Scientist: The target is a GOLD domain-containing protein from Flavobacterium, possibly just one domain of it: MKKIFLVLISFALLTSCANDDNASESCLSYSEAYVDTVEAIETADAIGFPFKVSFTVLNGCGDFGSFEETVAGNVVTVNVIAKYEGCICTEALEIKEAVYSFKPTTPGTYTLRFRTSEDTFITETVTAE

The starting binder is this nanobody: EVQLVESGGGLVQAGGSLRLSCAASGFTVSSGLMTWYRQAPGKEREWVAAIQPLGTTLYADSVKGRFTISRDNSKNTVYLQMNSLKPEDTAVYYCNVIILIGSGGNEDYWGQGTQVTVSS

Modelled complex:
Amino acid sequence: MKKIFLVLISFALLTSCANDDNASESCLSYSEAYVDTVEAIETADAIGFPFKVSFTVLNGCGDFGSFEETVAGNVVTVNVIAKYEGCICTEALEIKEAVYSFKPTTPGTYTLRFRTSEDTFITETVTAE
Amino acid sequence: EVQLVESGGGLVQAGGSLRLSCAASGFTVSSGLMTWYRQAPGKEREWVAAIQPLGTTLYADSVKGRFTISRDNSKNTVYLQMNSLKPEDTAVYYCNVIILIGSGGNEDYWGQGTQVTVSS
């Protein structure tokens, strides 16, 4: 009679939700990821200059977190910050992708530097009208 | 046809050294992410060292400072120099490549593995 509420489906869903609720600070980390490739995306988007950026993450919990920019004049250095979520991660390297959209506020020629190691970069030149 | 052939494994005393080789054919080693993995009995496979297409090297914490990955493009070969070996390093070592295709998916290939045994 009460088997309707016994629905094991609810228990499985609750387990997933509980893990998400409790996985905040203890199973969350960030680290810089070095870029493997940069590819300009050719589109009619007048708002910016999009680039597909691929990078390596250190385990199966890794994915894109954010881009961090450092600006010095018309030189923009772009670092990928990988986000690692989860307490149990495969010890496998994976390649992930994210889109970086450069949106200059003034006309000019800009040099974008995508970090590939501590001291090396892939360089892209952008001319904003 | 993509092939990866590992060699250089063997039996070594703790504190010793070995150099593994991964000879590649069917692709250029600088066109992909080349990774050494290892798998000990009863354990999951884990990466230990990698070299990115542009030459940047990555190391797992457990081997940092003891293992060195390198690449010889003229021989289309990747190496793993393993120094200060410990019994915990005992495993089958596998060479892997993820070939970057750009706008499409990536291709993943594995070698057959080579046994490394570190006696205490």

How does it sit?

Colleague: All structures and outcomes here come from computation, not experiment, and numbering is sequential along each chain. Binder framework residues Y37, E46 and W47 meet the target's E91–L93 loop, with Y37 and W47 hydrogen-bonding to target backbone. Binder L33 and T35 lie against L93, and L33, I98 and L100 against I95. In CDR2, Q52 hydrogen-bonds to target Y34, D36 and T56, while L54 rests on T116 and I122.

Scientist: The first trial is S103A, in CDR3. What happens?

Colleague: The prediction is about level, so the start remains the running best. Serine only grazes target E39 and K52, and alanine grazes K52, so the hydroxyl seems to contribute little.

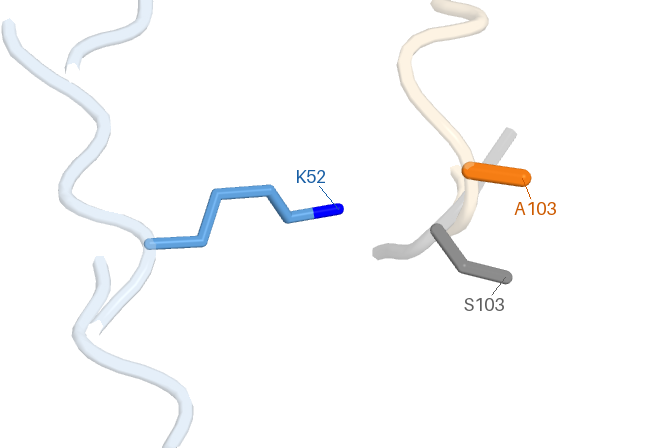
S103A near target K52, with the old side chain gray, the new one orange and target residues blue. Each close-up shows one of several predicted models, with close polar atoms joined by dashes; some don't hold up in repeat predictions, and the text doesn't count them.

Scientist: And I101R, in the same loop?

Colleague: It comes out ahead in the prediction and becomes the running best. Neither residue touches the target steadily, though binder L100 gains contact with target D36. The benefit may be indirect; the contacts don't settle it.

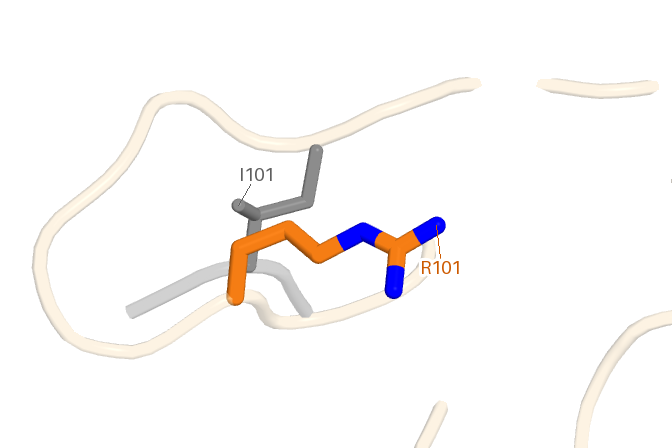
I101R, with no target residue close enough to be drawn.

Scientist: What about Q52T in CDR2?

Colleague: That comes out behind. Glutamine hydrogen-bonds to target D36 and the Y34 backbone, whereas threonine merely brushes D36. It is polar too, but probably too short to bridge them. Binder L100 also loses D36.

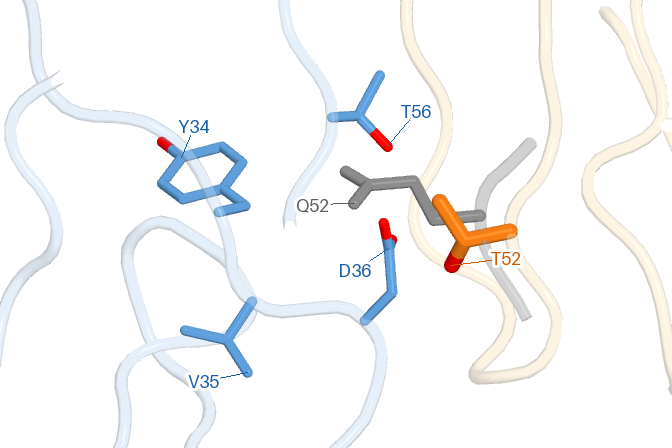
Q52T with target Y34, V35, D36 and T56.

Scientist: Next door, P53I?

Colleague: Essentially a tie, so it isn't kept. Proline hardly reaches target D36. Isoleucine rests against it and makes a backbone hydrogen bond, but binder L100 loses D36, perhaps cancelling the gain.

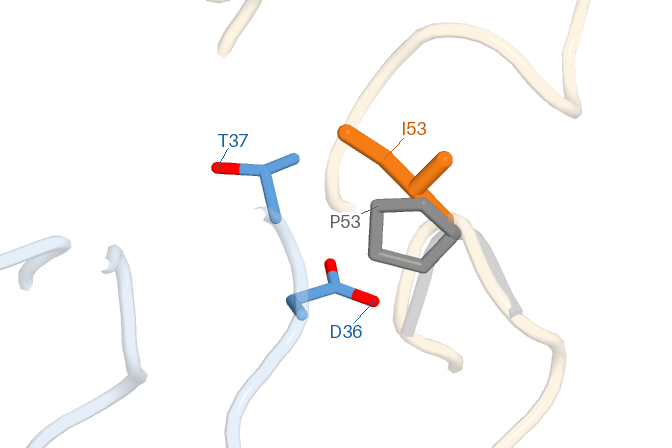
P53I beside target D36 and T37.

Scientist: How does L58T fare, also in the binder's CDR2?

Colleague: It falls far behind, with no dependable placement predicted. The leucine only skims target T56 and L58, so its contacts don't explain so large a loss. A short, branched side chain may suit this spot poorly.

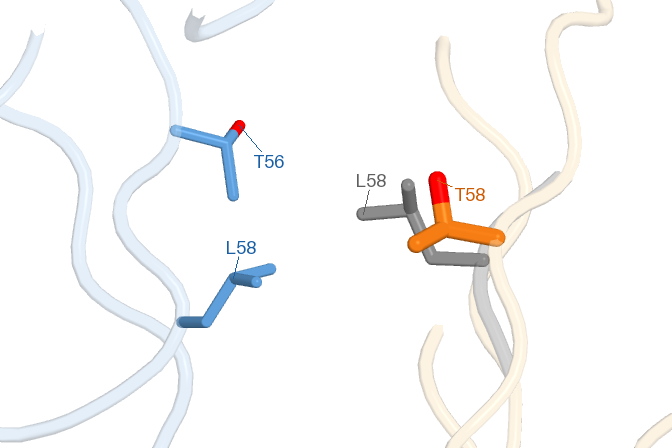
Binder L58T near target T56 and L58.

Scientist: And L100P/G102R together in CDR3?

Colleague: The pair trails the running best. Proline keeps leucine's contact with target I95 but not D36. Arginine forms a salt bridge with target E39, replacing glycine's backbone hydrogen bond to K52. Despite gains elsewhere, binder T56 also loses target Y34. A new salt bridge doesn't guarantee a better design.

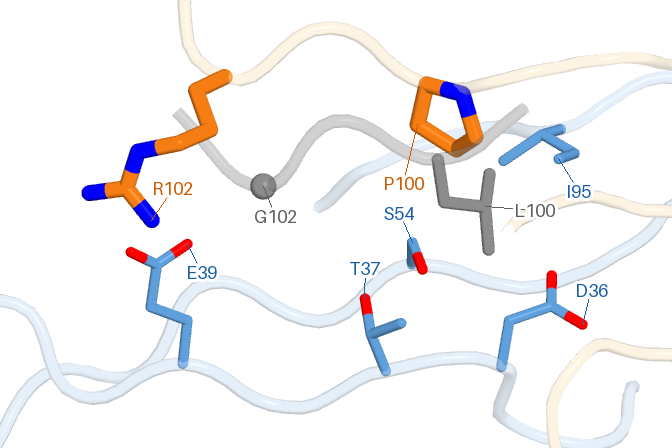
L100P/G102R with target D36, T37, E39, S54 and I95.

Scientist: What does T35S/L54P do?

Colleague: It lands far behind, and no reliable pose emerges. Serine lacks the methyl group of CDR1's T35, which leans on target L93. Proline replaces the leucine covering T116 and I122 and could distort CDR2. Either might be responsible.

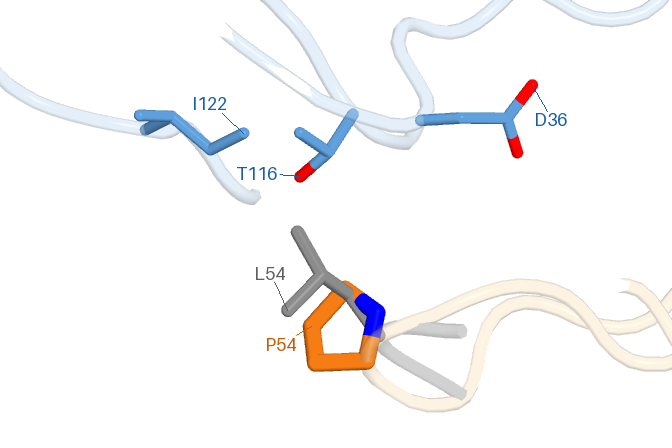
L54P laid onto the earlier design's pose, with target D36, T116 and I122.

Scientist: And L54D/N106I?

Colleague: This is also far behind, without a trustworthy pose. N106, in CDR3, only grazes target I95. Aspartate at 54 would give up leucine's nonpolar contacts and put a negative charge near target D36, a plausible but unproven cause.

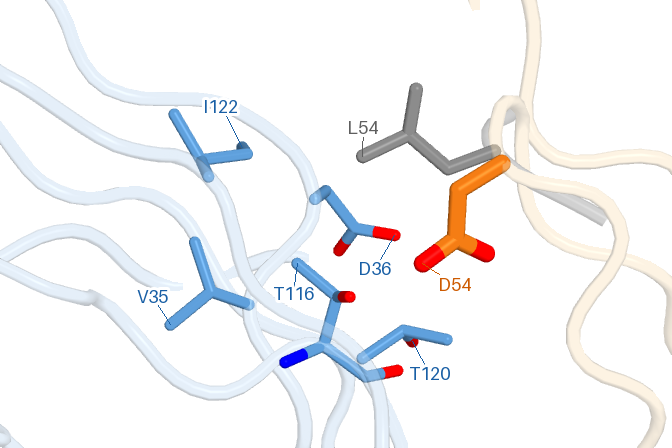
L54D laid onto the earlier design's pose, with target V35, D36, T116, T120 and I122.

Scientist: How about L58F/I98L?

Colleague: The prediction puts it behind. Phenylalanine presses against target Y34, T56 and L58, where leucine was marginal, and L98 adds E94 to its I95 contact. Other contacts form too, but binder L54 loses T116 and L100 loses D36. The new packing may come at the expense of the old.

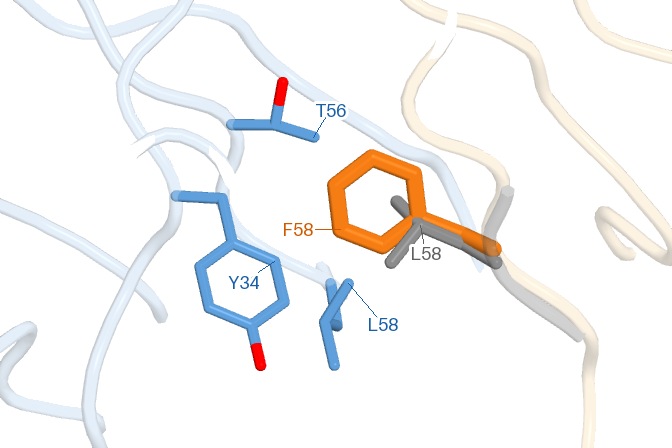
Binder L58F with target Y34, T56 and L58.

Scientist: And L33F/S103K, spanning CDR1 and CDR3?

Colleague: Far behind. Phenylalanine keeps target L93 and I95 and adds D36 and T56, while lysine gives up serine's faint touch on K52. Binder T35 loses L93, Q52 loses its bond to Y34, and L54 loses T116. The ring may crowd its neighbours, though lysine could share the blame.

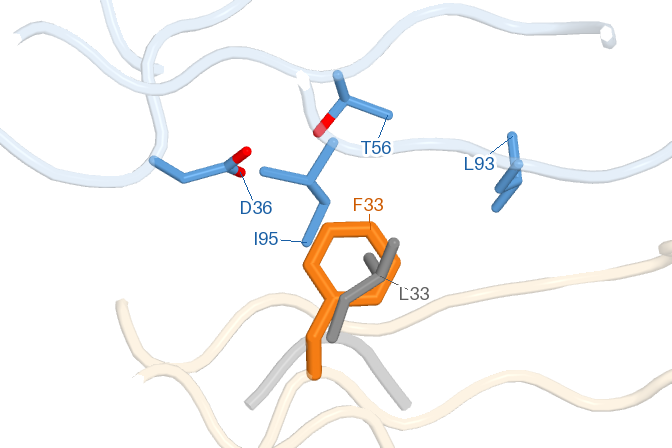
L33F among target D36, T56, L93 and I95.

Scientist: What comes of P53Y/N106I?

Colleague: No real change, so the running best stands. Tyrosine lies against target D36 and T37, more than proline manages, but binder L33 loses L93 and L100 loses D36. Isoleucine, like asparagine, just brushes I95. Its apparent tolerance here points to L54D as the earlier problem.

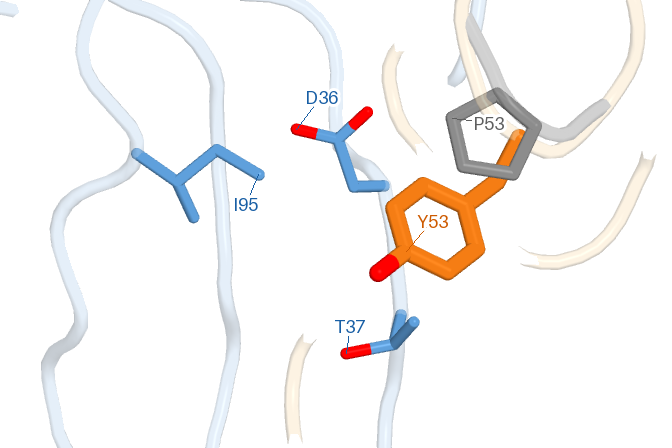
P53Y with target D36, T37 and I95.

Scientist: And T35I/N106L?

Colleague: That pair comes out behind. Isoleucine meets target L93 as threonine does, and leucine sits more fully against I95 than asparagine. Again binder L33 loses L93 and L100 loses D36, so extra hydrophobic bulk may only displace existing contacts.

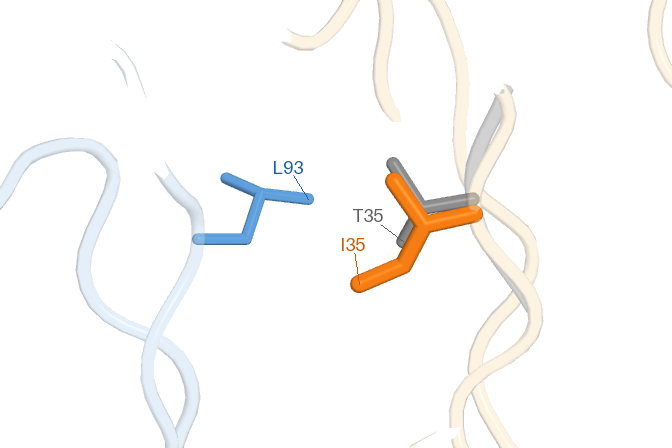
T35I against target L93.

Scientist: What about P53I/L54Q?

Colleague: It comes out ahead and is the new running best, retaining I101R. Isoleucine reaches target T37. Glutamine gives up leucine's I122 contact, keeps T116, meets D36 and hydrogen-bonds to the V35 backbone. Binder Q52 also leans on D36 as L100 leaves it. Since P53I alone ties, glutamine likely makes the difference, at least beside I53: its neutral amide can bond near an acidic residue without repulsion.

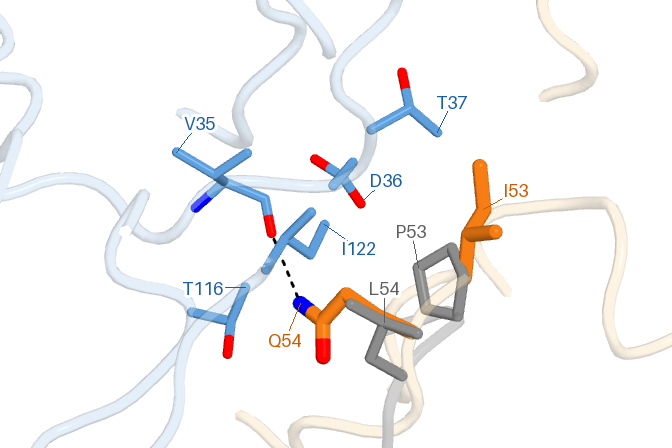
P53I/L54Q with target V35, D36, T37, T116 and I122.

Scientist: On that design, L58H/L100P?

Colleague: Ahead in the prediction, and both mutations join the running best. Histidine settles against target L58, which leucine only skims, and proline preserves the I95 contact. Binder L33 and Q52 gain packing against target T56, and I53 makes a backbone hydrogen bond to D36. In exchange, W47, Q52 and I53 lose packing with target L58, D36 and T37, respectively. Neither mutation can be credited alone, but proline's earlier setback may owe something to G102R.

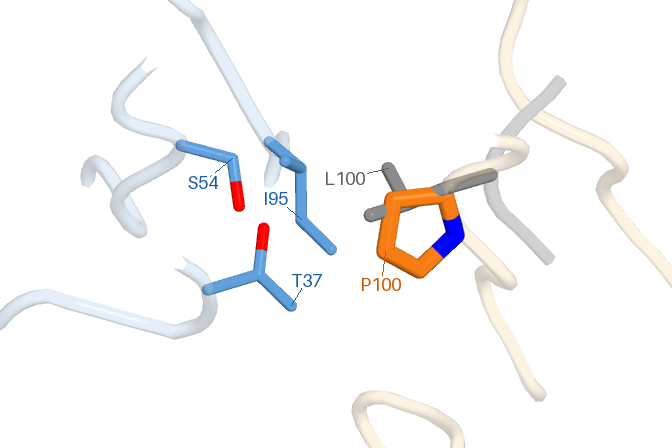
L100P with target T37, S54 and I95.

Scientist: How does T35R/G104Y do?

Colleague: It drops far behind. Arginine trades threonine's packing against target L93 for a bond to that residue's backbone, and CDR3's tyrosine loses glycine's slight touch on K52. The binder shifts, with Y37 losing A92 and L93, and E46 losing E91. Arginine may be too long for this spot, though the mutations aren't separated.

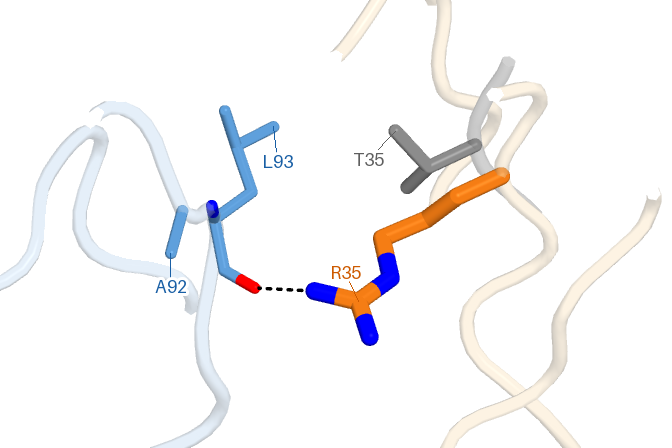
T35R with target A92 and L93.

Scientist: And A50L/G102Y?

Colleague: It comes out behind. Leucine, in CDR2, reaches target L93 better than alanine, but tyrosine only grazes E39 and K52, without glycine's backbone bond. Despite some gains, binder Y37 loses A92 and W47 loses both its packing and its backbone bond with E91. Added bulk may be loosening the framework's hold.

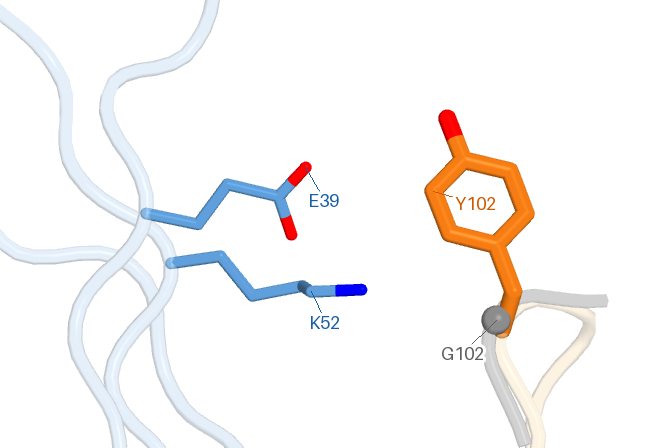
G102Y near target E39 and K52, with the old binder laid onto the new pose.

Scientist: Which design is best overall?

Colleague: The one carrying P53I/L54Q/L58H/L100P/I101R, far ahead of the start and with a confidently predicted interface: EVQLVESGGGLVQAGGSLRLSCAASGFTVSSGLMTWYRQAPGKEREWVAAIQIQGTTHYADSVKGRFTISRDNSKNTVYLQMNSLKPEDTAVYYCNVIIPRGSGGNEDYWGQGTQVTVSS

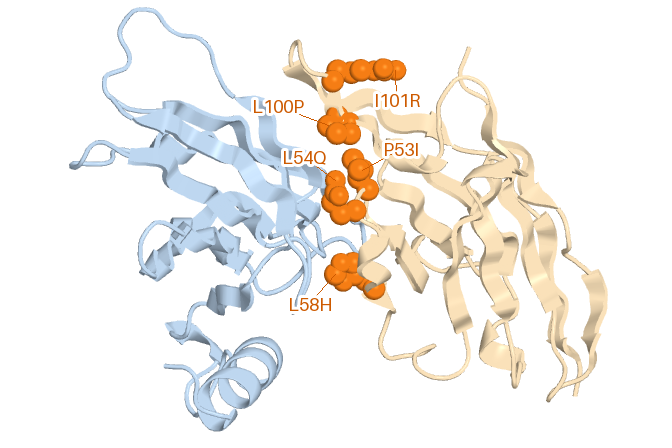
The final complex, target pale blue and binder pale orange, with side chains that differ from the start as orange spheres.

Scientist: So what does this target want from a binder?

Colleague: The predictions favor keeping binder Y37, E46 and W47 against the target's E91–L93 loop, with modestly sized L33, T35, I98 and P100 covering L93 and I95. Around target Y34–D36, they favor long, neutral hydrogen-bonding side chains: Q52, and Q54, which finally bonds to the D36 backbone and rests on T116 and I122, with I53 between them. Binder T56 holds target Y34, T116 and S117, H58 meets target L58, and G102 bonds to K52 through its backbone. R101 is favored without a steady contact.

They disfavor threonine at binder 52 or 58. On evidence from paired mutations only, they also disfavor proline or aspartate at 54, replacing T35 or G102, and extra bulk at 33 or 50. Above all, they favor new contacts that leave the framework's hold and the CDR2 hydrogen bonds intact.